# Replacing residues in a nanobody against a bacterial anti-sigma factor antagonist

The target was a bacterial anti-sigma factor antagonist, with this sequence: MELKIEKTDDVVVVTPVIEALDASNSKEFKSDISPVLMENKKVLFDMSNVKFVDSSGCGTLLSCLRQLNSEEGDLKLMGVQKAVQTLFELVRMHRIIEIFDSREEALDSFKA

The starting binder was a nanobody (VHH) of 123 residues: EVQLVESGGGLVKPGGSLRLSCAASGRTFDILTMAWFRQAPGKEREFVSAIAEFRPIKYADSVKGRFTISRDNAKNSLYLQMNSLRAEDTAVYYCAALEGSYGRVRPSDFDYWGQGTLVTVSS

Predicted complex (target, then binder):
């Protein structure tokens, strides 16, 4: 799948060019993102294109967090649309993966 | 709302050991992270150790291998076993709690704090 990748202040920003993260593509997403997670400790997902996430998508995001945490890295999100935020709040994902409204706030949060 | 109460502080000689306890009460189900901080005289409050849901246990470099954090969810209690104590470990030790699990361990990130327990390491 298409992933837009850029690096700023030792944070890698990944923008998936997909409208859904669900059971149909979650394995492909994890396969495509895993090299990025292996090479970088500070990872920010820009979810601004994503309109829908299901339980498989949530599980994939947690899998990405666990992979980064194994190397003392972290995963954060930005650009989460309201419908997706509502799902994240229902399953308490927002309390496990930190979510920001702006890129600037997200990038600043990685500074020790 | 959550209340935290520390105990176990005291006076100990260098090389000795102490075990700190923190009893949590109230809405403890909402707490995803518990941590120990300490503040030495004339210094800023600093991170010691944290246990967080879905994340590895963290220790400050200055205490790795000497201190062990543990949590008993059934008793809503947090512990800090401190071994091989040094004079520089002298501080007020604080229990802290956070509703999230975000990987950041700065004092400003924590929602709830205990009153502190004094640990003095002196010959």
């Amino acid at each position: 799948m298409e992933l837009k990748i850029e690096k700023t202040d030792d944070v890698v920003v990944v923008t998936p060019v997909i409208e859904a993260l669900d059971a149909s593509n979650s394995k492909e997403f994890k396969s495509d993102i895993s090299p990025v997670l292996m090479e970088n400790k500070k990872v920010l997902f820009d979810m601004s294109n994503v309109k829908f996430v299901d339980s498989s998508g949530c599980g994939t995001l947690l899998s990405c967090l666990r992979q980064l945490n194994s190397e003392e890295g972290d995963l954060k999100l930005m650009g989460v649309q309201k419908a997706v935020q509502t799902l994240f709040e229902l399953v308490r994902m927002h309390r496990i993966i930190e979510i920001f409204d702006s890129r600037e706030e997200a990038l600043d949060s990685f500074k020790a | 709302e959550v209340q935290l109460v520390e105990s176990g502080g005291g006076l100990v000689k260098p090389g000795g050991s102490l075990r700190l306890s923190c009893a949590a009460s109230g809405r403890t189900f909402d707490i995803l992270t518990m941590a120990w901080f300490r503040q030495a005289p004339g210094k800023e409050r600093e991170f010691v150790s944290a246990i967080a849901e879905f994340r590895p246990i963290k220790y400050a470099d200055s205490v790795k291998g000497r201190f062990t954090i543990s949590r008993d969810n059934a008793k809503n209690s947090l512990y800090l076993q401190m071994n091989s104590l040094r004079a520089e470990d002298t501080a007020v030790y604080y229990c802290a709690a956070l509703e999230g699990s975000y990987g950041r361990v700065r004092p400003s990130d924590f929602d709830y704090w205990g009153q502190g327990t004094l640990v003095t390491v002196s010959s």

The site comprised target Leu62, Leu65, Asn69 and His94 to Ile96 in helices, Asp74 and Lys76 in strand structure, and Arg92, Ile97 and Glu98 in loops. The binder's CDR1 loop met target Arg92 and Arg95, CDR2 reached Asn69, Asp74 and Ile96, and CDR3 lay along His94 to Glu98. Numbering is sequential along each chain, with no antibody scheme.

All structures and binding outcomes here were predicted from modeled interfaces, and none was measured. Each variant was built from the best design so far and compared with it, and only improvements were carried forward.

## Tyr102 to Asn

Binder Tyr102, in CDR3, rested against target Arg95, Ile96, Ile97 and Glu98 and hydrogen-bonded to the backbone of His94. For the Asn variant, the predicted strength of binding shrank sharply. No reliable pose emerged. Asn can form hydrogen bonds, but it was probably too small and polar to stand in for the ring.

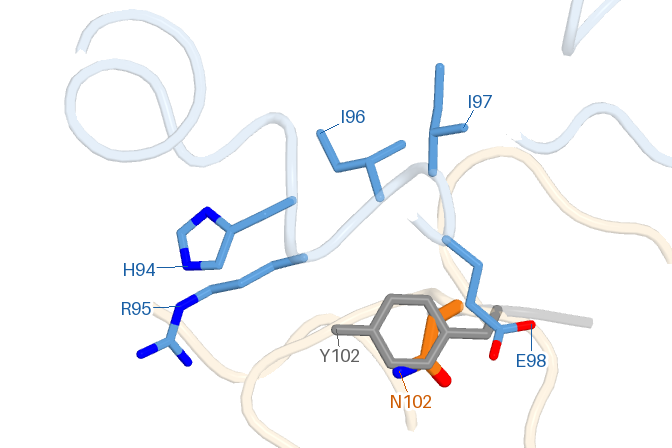
Tyr102 to Asn, with the old side chain in gray, the new one in orange and target His94 to Glu98 in blue. Each close-up shows one of several predicted models, with close polar atoms joined by dashes; the text counts only contacts that most of the models share.

## Tyr102 to Val

The same tyrosine, lying along target His94 to Glu98, was replaced with Val. The predicted outcome was a large loss, and the binder could not be placed with confidence. Hydrophobicity alone seemed insufficient, since a short, branched side chain covers much less surface than a ring.

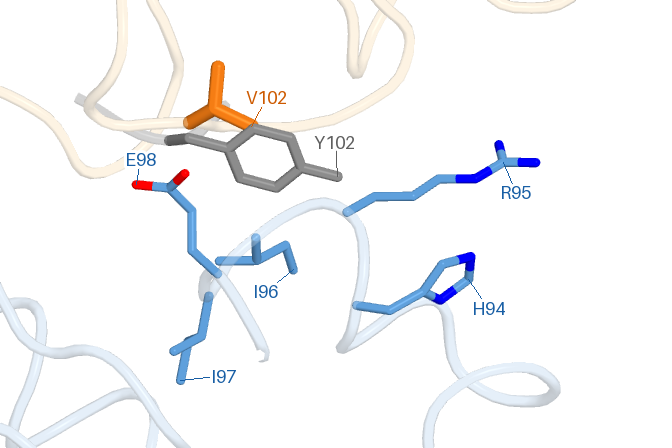
Tyr102 to Val, beside target His94 to Glu98.

## Phe54 to Tyr

Binder Phe54, in CDR2, lay against target Ile96. In the model, the Tyr variant bound about as tightly as the best design so far, so Phe stayed. Tyr54 kept the Ile96 contact, suggesting that the shared ring did the work and the hydroxyl added little.

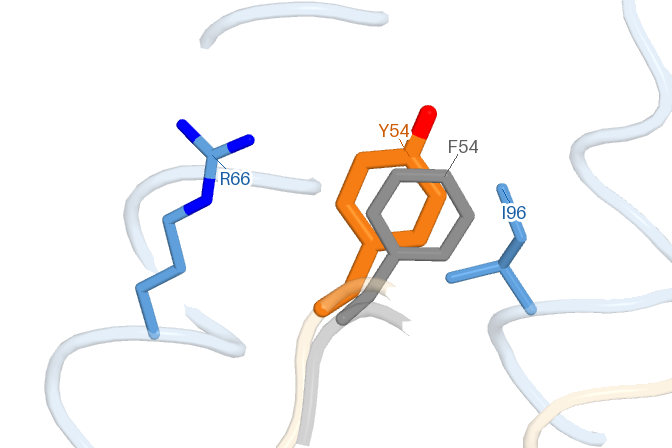
Phe54 to Tyr, with target Arg66 and Ile96.

## Ser101 to Pro

Binder Ser101, in CDR3, shared a backbone-to-backbone hydrogen bond with target Arg95. The model suggested that Pro left affinity far lower than before, and it gave no dependable pose. Proline lacks an amide hydrogen and restricts the backbone, and either property could have disrupted this pairing.

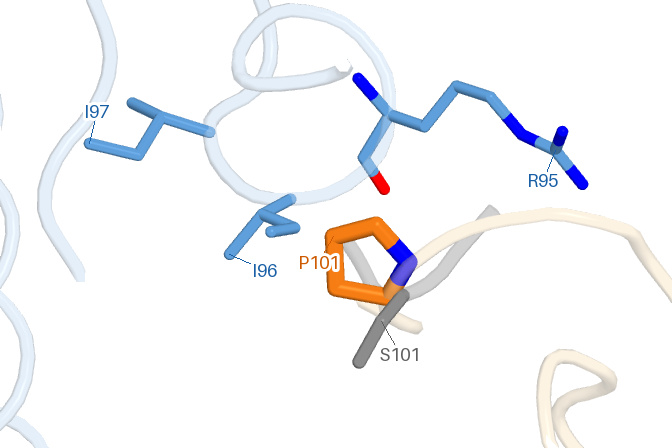
Ser101 to Pro, laid onto the earlier design's pose, with target Arg95, Ile96 and Ile97.

## Arg55 to Ser

Binder Arg55, in CDR2, formed a salt bridge with target Asp74 and hydrogen bonds to Asn69 and the backbone of Ile96. For the Ser variant, computed binding strength fell steeply. The pose became uncertain, probably because Ser has neither the charge nor the reach to link those partners.

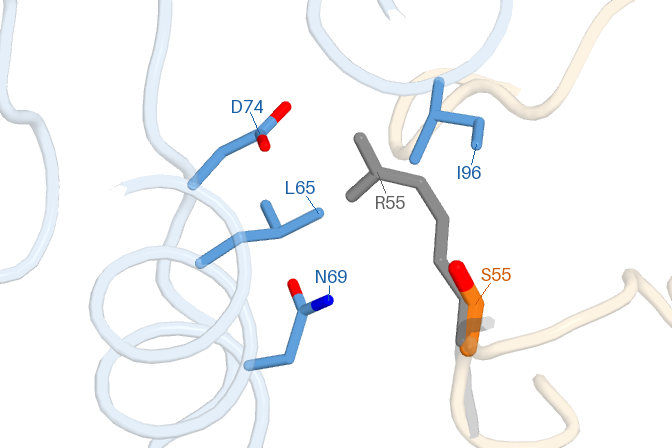
Arg55 to Ser, overlaid on the earlier pose, with target Leu65, Asn69, Asp74 and Ile96.

## Tyr102 to Phe

This replacement removed the hydroxyl from binder Tyr102, a residue hydrogen-bonded to the backbone of target His94. Against the best design so far, the predicted outcome was a gain, and Phe102 was carried forward.

The hydrogen bond disappeared, while the ring stayed against target Arg95 to Glu98. A polar group must shed water to enter an interface, and this hydroxyl may not have repaid that cost.

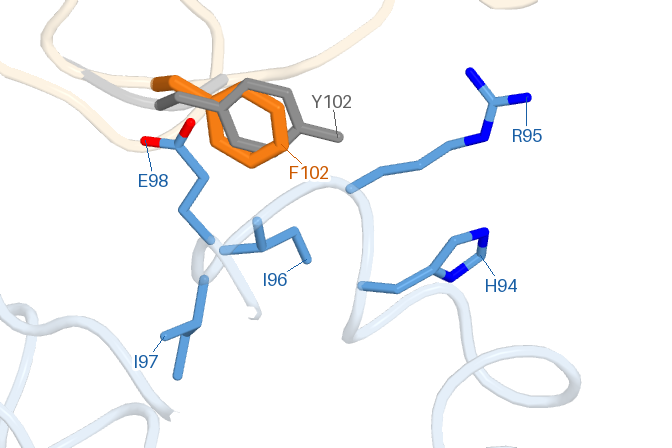
Tyr102 to Phe, alongside target His94 to Glu98.

## Gly100 to Tyr

Binder Gly100, in CDR3, only grazed target Arg95. The Tyr variant was predicted to bind far more tightly than the best design so far, and Tyr100 was kept along with Phe102.

The new ring settled against target Arg95, and binder Phe54 gained a contact with target Leu62. Aromatic rings suit arginine's long chain and flat, charged tip, so the added packing was a likely cause. Replacing a flexible glycine may also have steadied the loop.

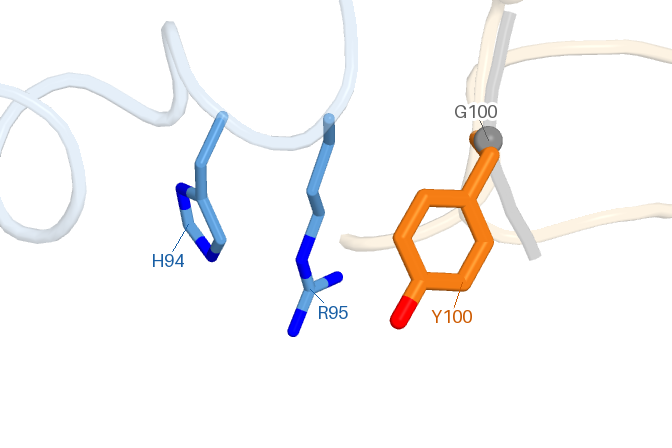
Gly100 to Tyr, with target His94 and Arg95.

## Val105 to Thr

Binder Val105, in CDR3, had no lasting contact with the target. The model suggested that Thr left affinity about where it was, and the variant was set aside. Thr105 made no steady contact either, which may explain why a similarly shaped but more polar residue mattered little.

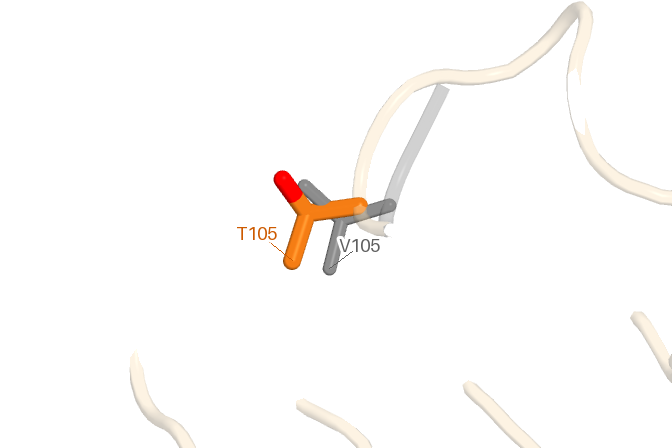
Val105 to Thr, with no target residue near enough to draw.

## Arg55 to Met

By now binder Arg55 leaned on target Leu65, besides bonding to Asn69, Asp74 and Ile96. For the Met variant, predicted binding weakened greatly, with no trustworthy pose. Met is long and flexible but uncharged, so the result pointed to a need for arginine's polar tip.

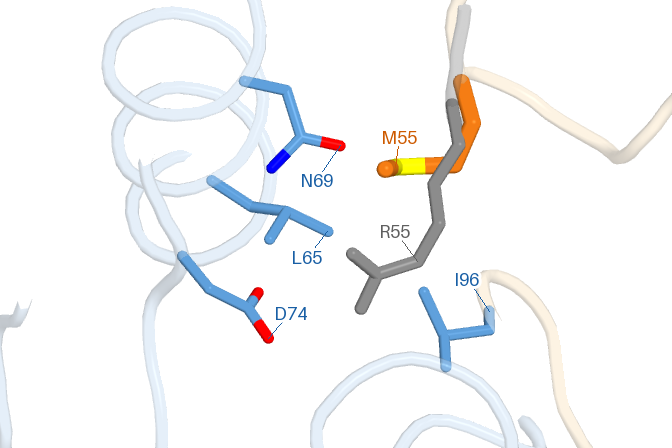
Arg55 to Met, laid onto the earlier pose, with target Leu65, Asn69, Asp74 and Ile96.

## Phe54 to Leu, Ser101 to Thr and Arg104 to Asn

Binder Phe54 touched target Leu62 and Ile96, Ser101 paired with the backbone of target Arg95, and Arg104 formed a salt bridge with target Glu98. The computed outcome of replacing all three was a heavy loss. The model could not settle on a pose. Losing a ring, adding a branch near the backbone or removing a charge could each have contributed.

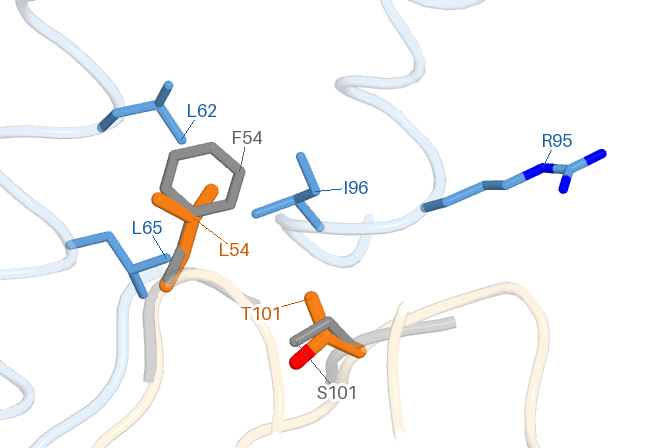
Phe54 to Leu and Ser101 to Thr, overlaid on the earlier pose, with target Leu62, Leu65, Arg95 and Ile96.

## Leu32 to Trp, Phe102 to Trp and Arg104 to Tyr

Binder Leu32, in CDR1, touched target Arg95, Phe102 now covered target His94 to Glu98, and Arg104 paired with target Glu98. This variant was expected to bind much less tightly than the best design so far. Its placement was unreliable. The bulky rings may have crowded the interface, but the charge at position 104 vanished too, so no single cause could be isolated.

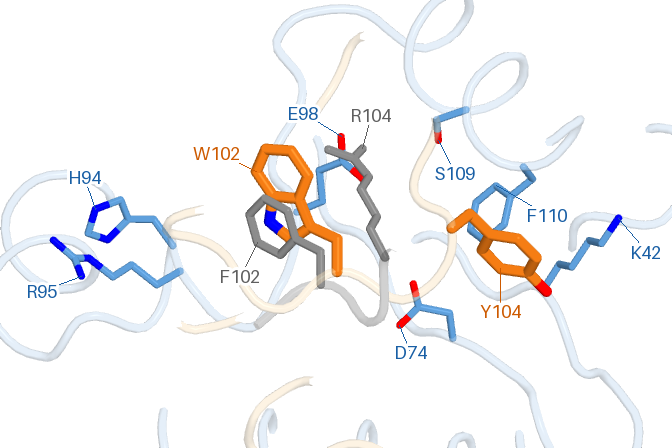
Phe102 to Trp and Arg104 to Tyr, with target residues including Asp74, His94, Arg95 and Glu98.

## Phe29 to Asp, Ser101 to Tyr and Phe102 to Gly

Binder Phe29, in CDR1, met target Arg92 through packing and a backbone hydrogen bond, while Ser101 and Phe102 held the target stretch around Arg95. The model put affinity far lower than before and found no convincing pose. Removing the ring at position 102 was a plausible cause, given the Asn and Val results, though the other replacements may have shared the blame.

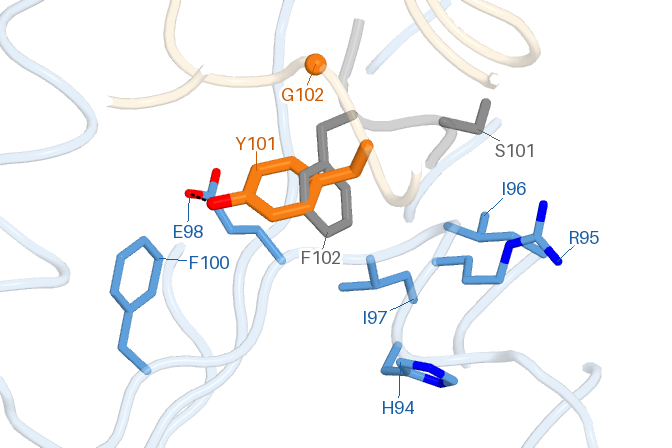
Phe102 to Gly and Ser101 to Tyr, with target His94 to Glu98 and target Phe100.

## Arg55 to Ile

Ile replaced binder Arg55, which contacted target Leu65, Asn69, Asp74 and Ile96. The predicted strength of binding shrank drastically, and the pose was again uncertain. Despite the hydrophobic target residues nearby, a nonpolar side chain apparently could not make up for the salt bridge and hydrogen bonds.

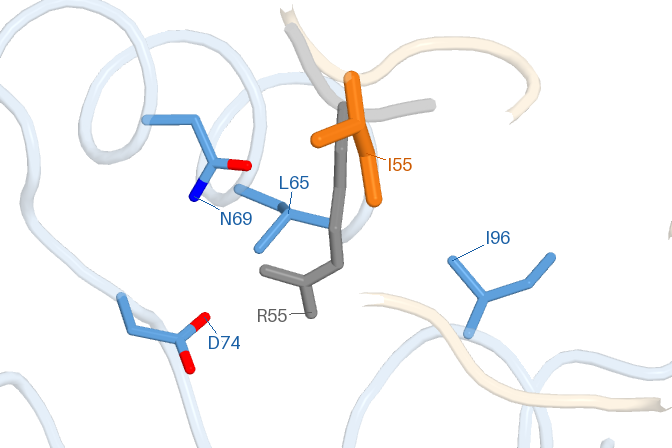
Arg55 to Ile, laid onto the earlier pose, with target Leu65, Asn69, Asp74 and Ile96.

## Arg55 to His

The same arginine, salt-bridged to target Asp74, was replaced with the polar ring of His. The predicted outcome was a large loss. His55 only brushed target Asn69 and Asp74, although binder Phe54 gained a backbone hydrogen bond to Asn69. Being shorter and mostly neutral, His probably lacked the combination of reach and charge that Ser, Met and Ile also lacked.

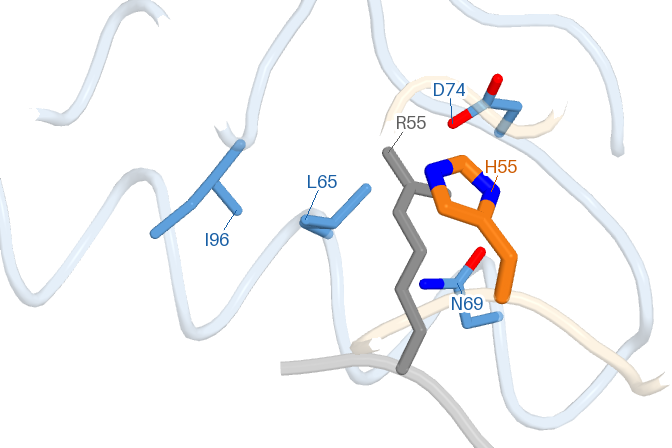
Arg55 to His, with target Leu65, Asn69, Asp74 and Ile96.

## Phe102 to Leu

Binder Phe102 spanned target His94 to Glu98. The Leu variant was predicted to bind far less tightly than the best design so far. Leu102 retained only the contact with target Glu98, and binder Phe54 lost its contact with target Leu62. This stretch seemed to need a broad, flat ring, which even a sizeable aliphatic side chain could not imitate.

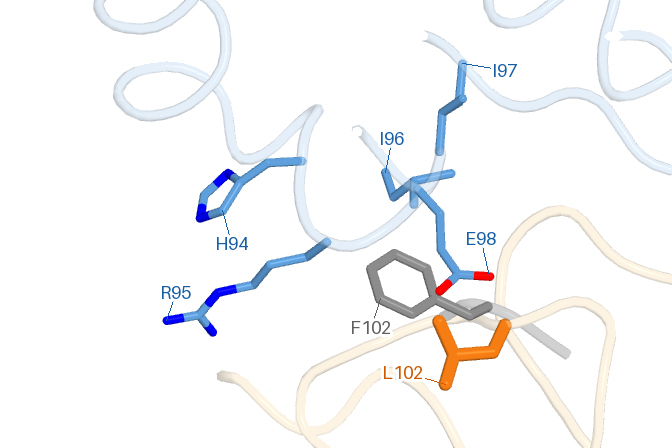
Phe102 to Leu, beside target His94 to Glu98.

## Leu32 to Ile, Ser101 to Tyr and Phe102 to Gly

Binder Leu32, Ser101 and Phe102 all met target Arg95, the serine through its backbone and the others by packing. The model suggested that these replacements left affinity much lower, with no secure pose. This variant shared Tyr101 and Gly102 with an earlier one that fared similarly, casting suspicion on that pair but leaving the effect of Ile32 unknown.

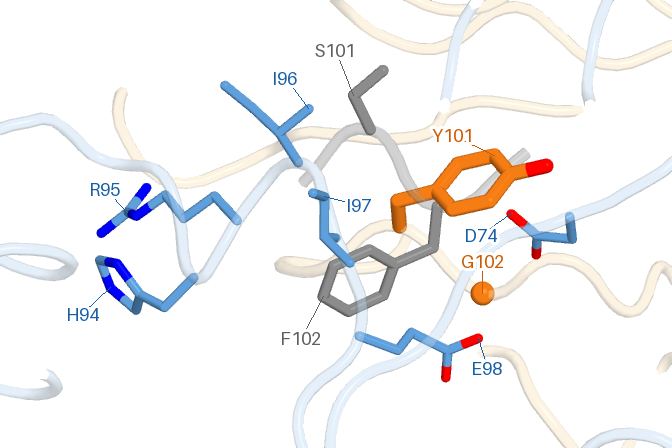
Phe102 to Gly and Ser101 to Tyr, with target Asp74 and His94 to Glu98.

## Phe102 to Asn

The binder ring covering target His94 to Glu98 was replaced with Asn, this time with Tyr100 present. Computed binding strength dropped sharply, and no reliable pose was found. The extra packing at binder position 100 apparently could not substitute for a ring at 102.

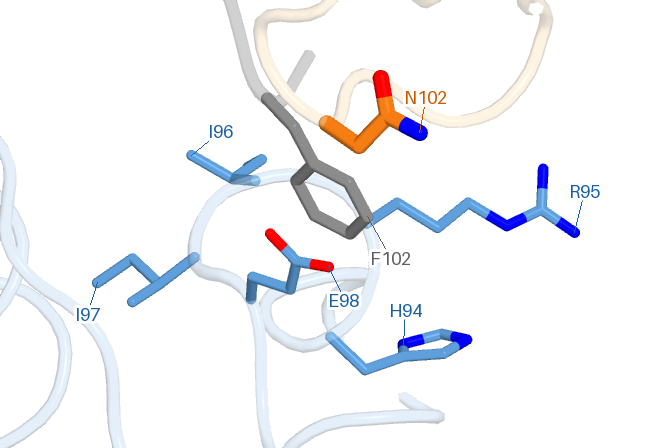
Phe102 to Asn, overlaid on the earlier pose, with target His94 to Glu98.

## Phe29 to Ser, Leu98 to Ser and Val105 to Thr

Binder Phe29 lay against target Arg92 and made a backbone hydrogen bond to it, whereas binder Leu98 and Val105, in CDR3, had no steady target contacts. The predicted outcome was a gain over the best design so far, and all three replacements were kept.

Ser29 preserved the hydrogen bond without the packing, and Ser98 and Thr105 made no lasting contact. These contacts did not explain the gain. Thr105 alone had made little difference, but no variant separated the roles of the two serines.

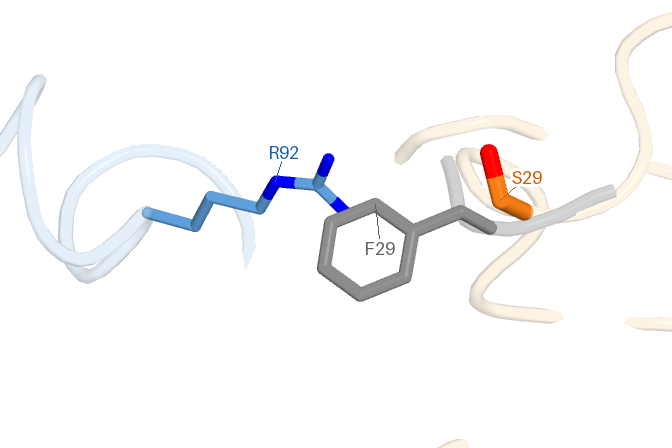
Phe29 to Ser, with target Arg92.

## The resulting design

The best design overall had this sequence: EVQLVESGGGLVKPGGSLRLSCAASGRTSDILTMAWFRQAPGKEREFVSAIAEFRPIKYADSVKGRFTISRDNAKNSLYLQMNSLRAEDTAVYYCAASEYSFGRTRPSDFDYWGQGTLVTVSS

It carried Phe29 to Ser, Leu98 to Ser, Gly100 to Tyr, Tyr102 to Phe and Val105 to Thr. Its interface was modeled with confidence, and it was predicted to bind far more strongly than the starting nanobody.

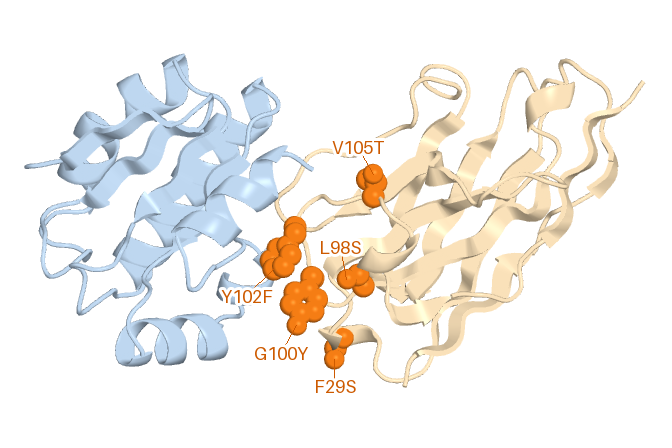
The whole final complex, with the target in pale blue, the binder in pale orange and the side chains that differ from the start as orange spheres.

## What this target wants from a binder

The predictions favored a CDR3 that covered target His94 to Glu98 with aromatic rings on either side of a backbone hydrogen bond. Binder Tyr100 lay against target Arg95, Ser101 supplied the bond, and position 102 did best with Phe, followed by Tyr. In CDR2, they favored the long, positive Arg55, reaching target Asp74 and the Ile96 backbone. Beside it, Phe54 covered target Leu62 and Ile96, and Tyr had done about as well there when tried.

Salt bridges surrounded this core in the final model, joining binder Asp30, Glu99 and Arg104 to target Arg92, Arg95 and Glu98 respectively, and binder Leu32 also rested on target Arg95. None of these binder residues was tested alone. Position 29 bonded through its backbone and did not appear to need a ring.

The predictions argued against small or aliphatic residues at binder position 102, proline at 101, and shorter or uncharged residues at 55. The combined replacements that disturbed positions 101 or 102 were also strongly disfavored.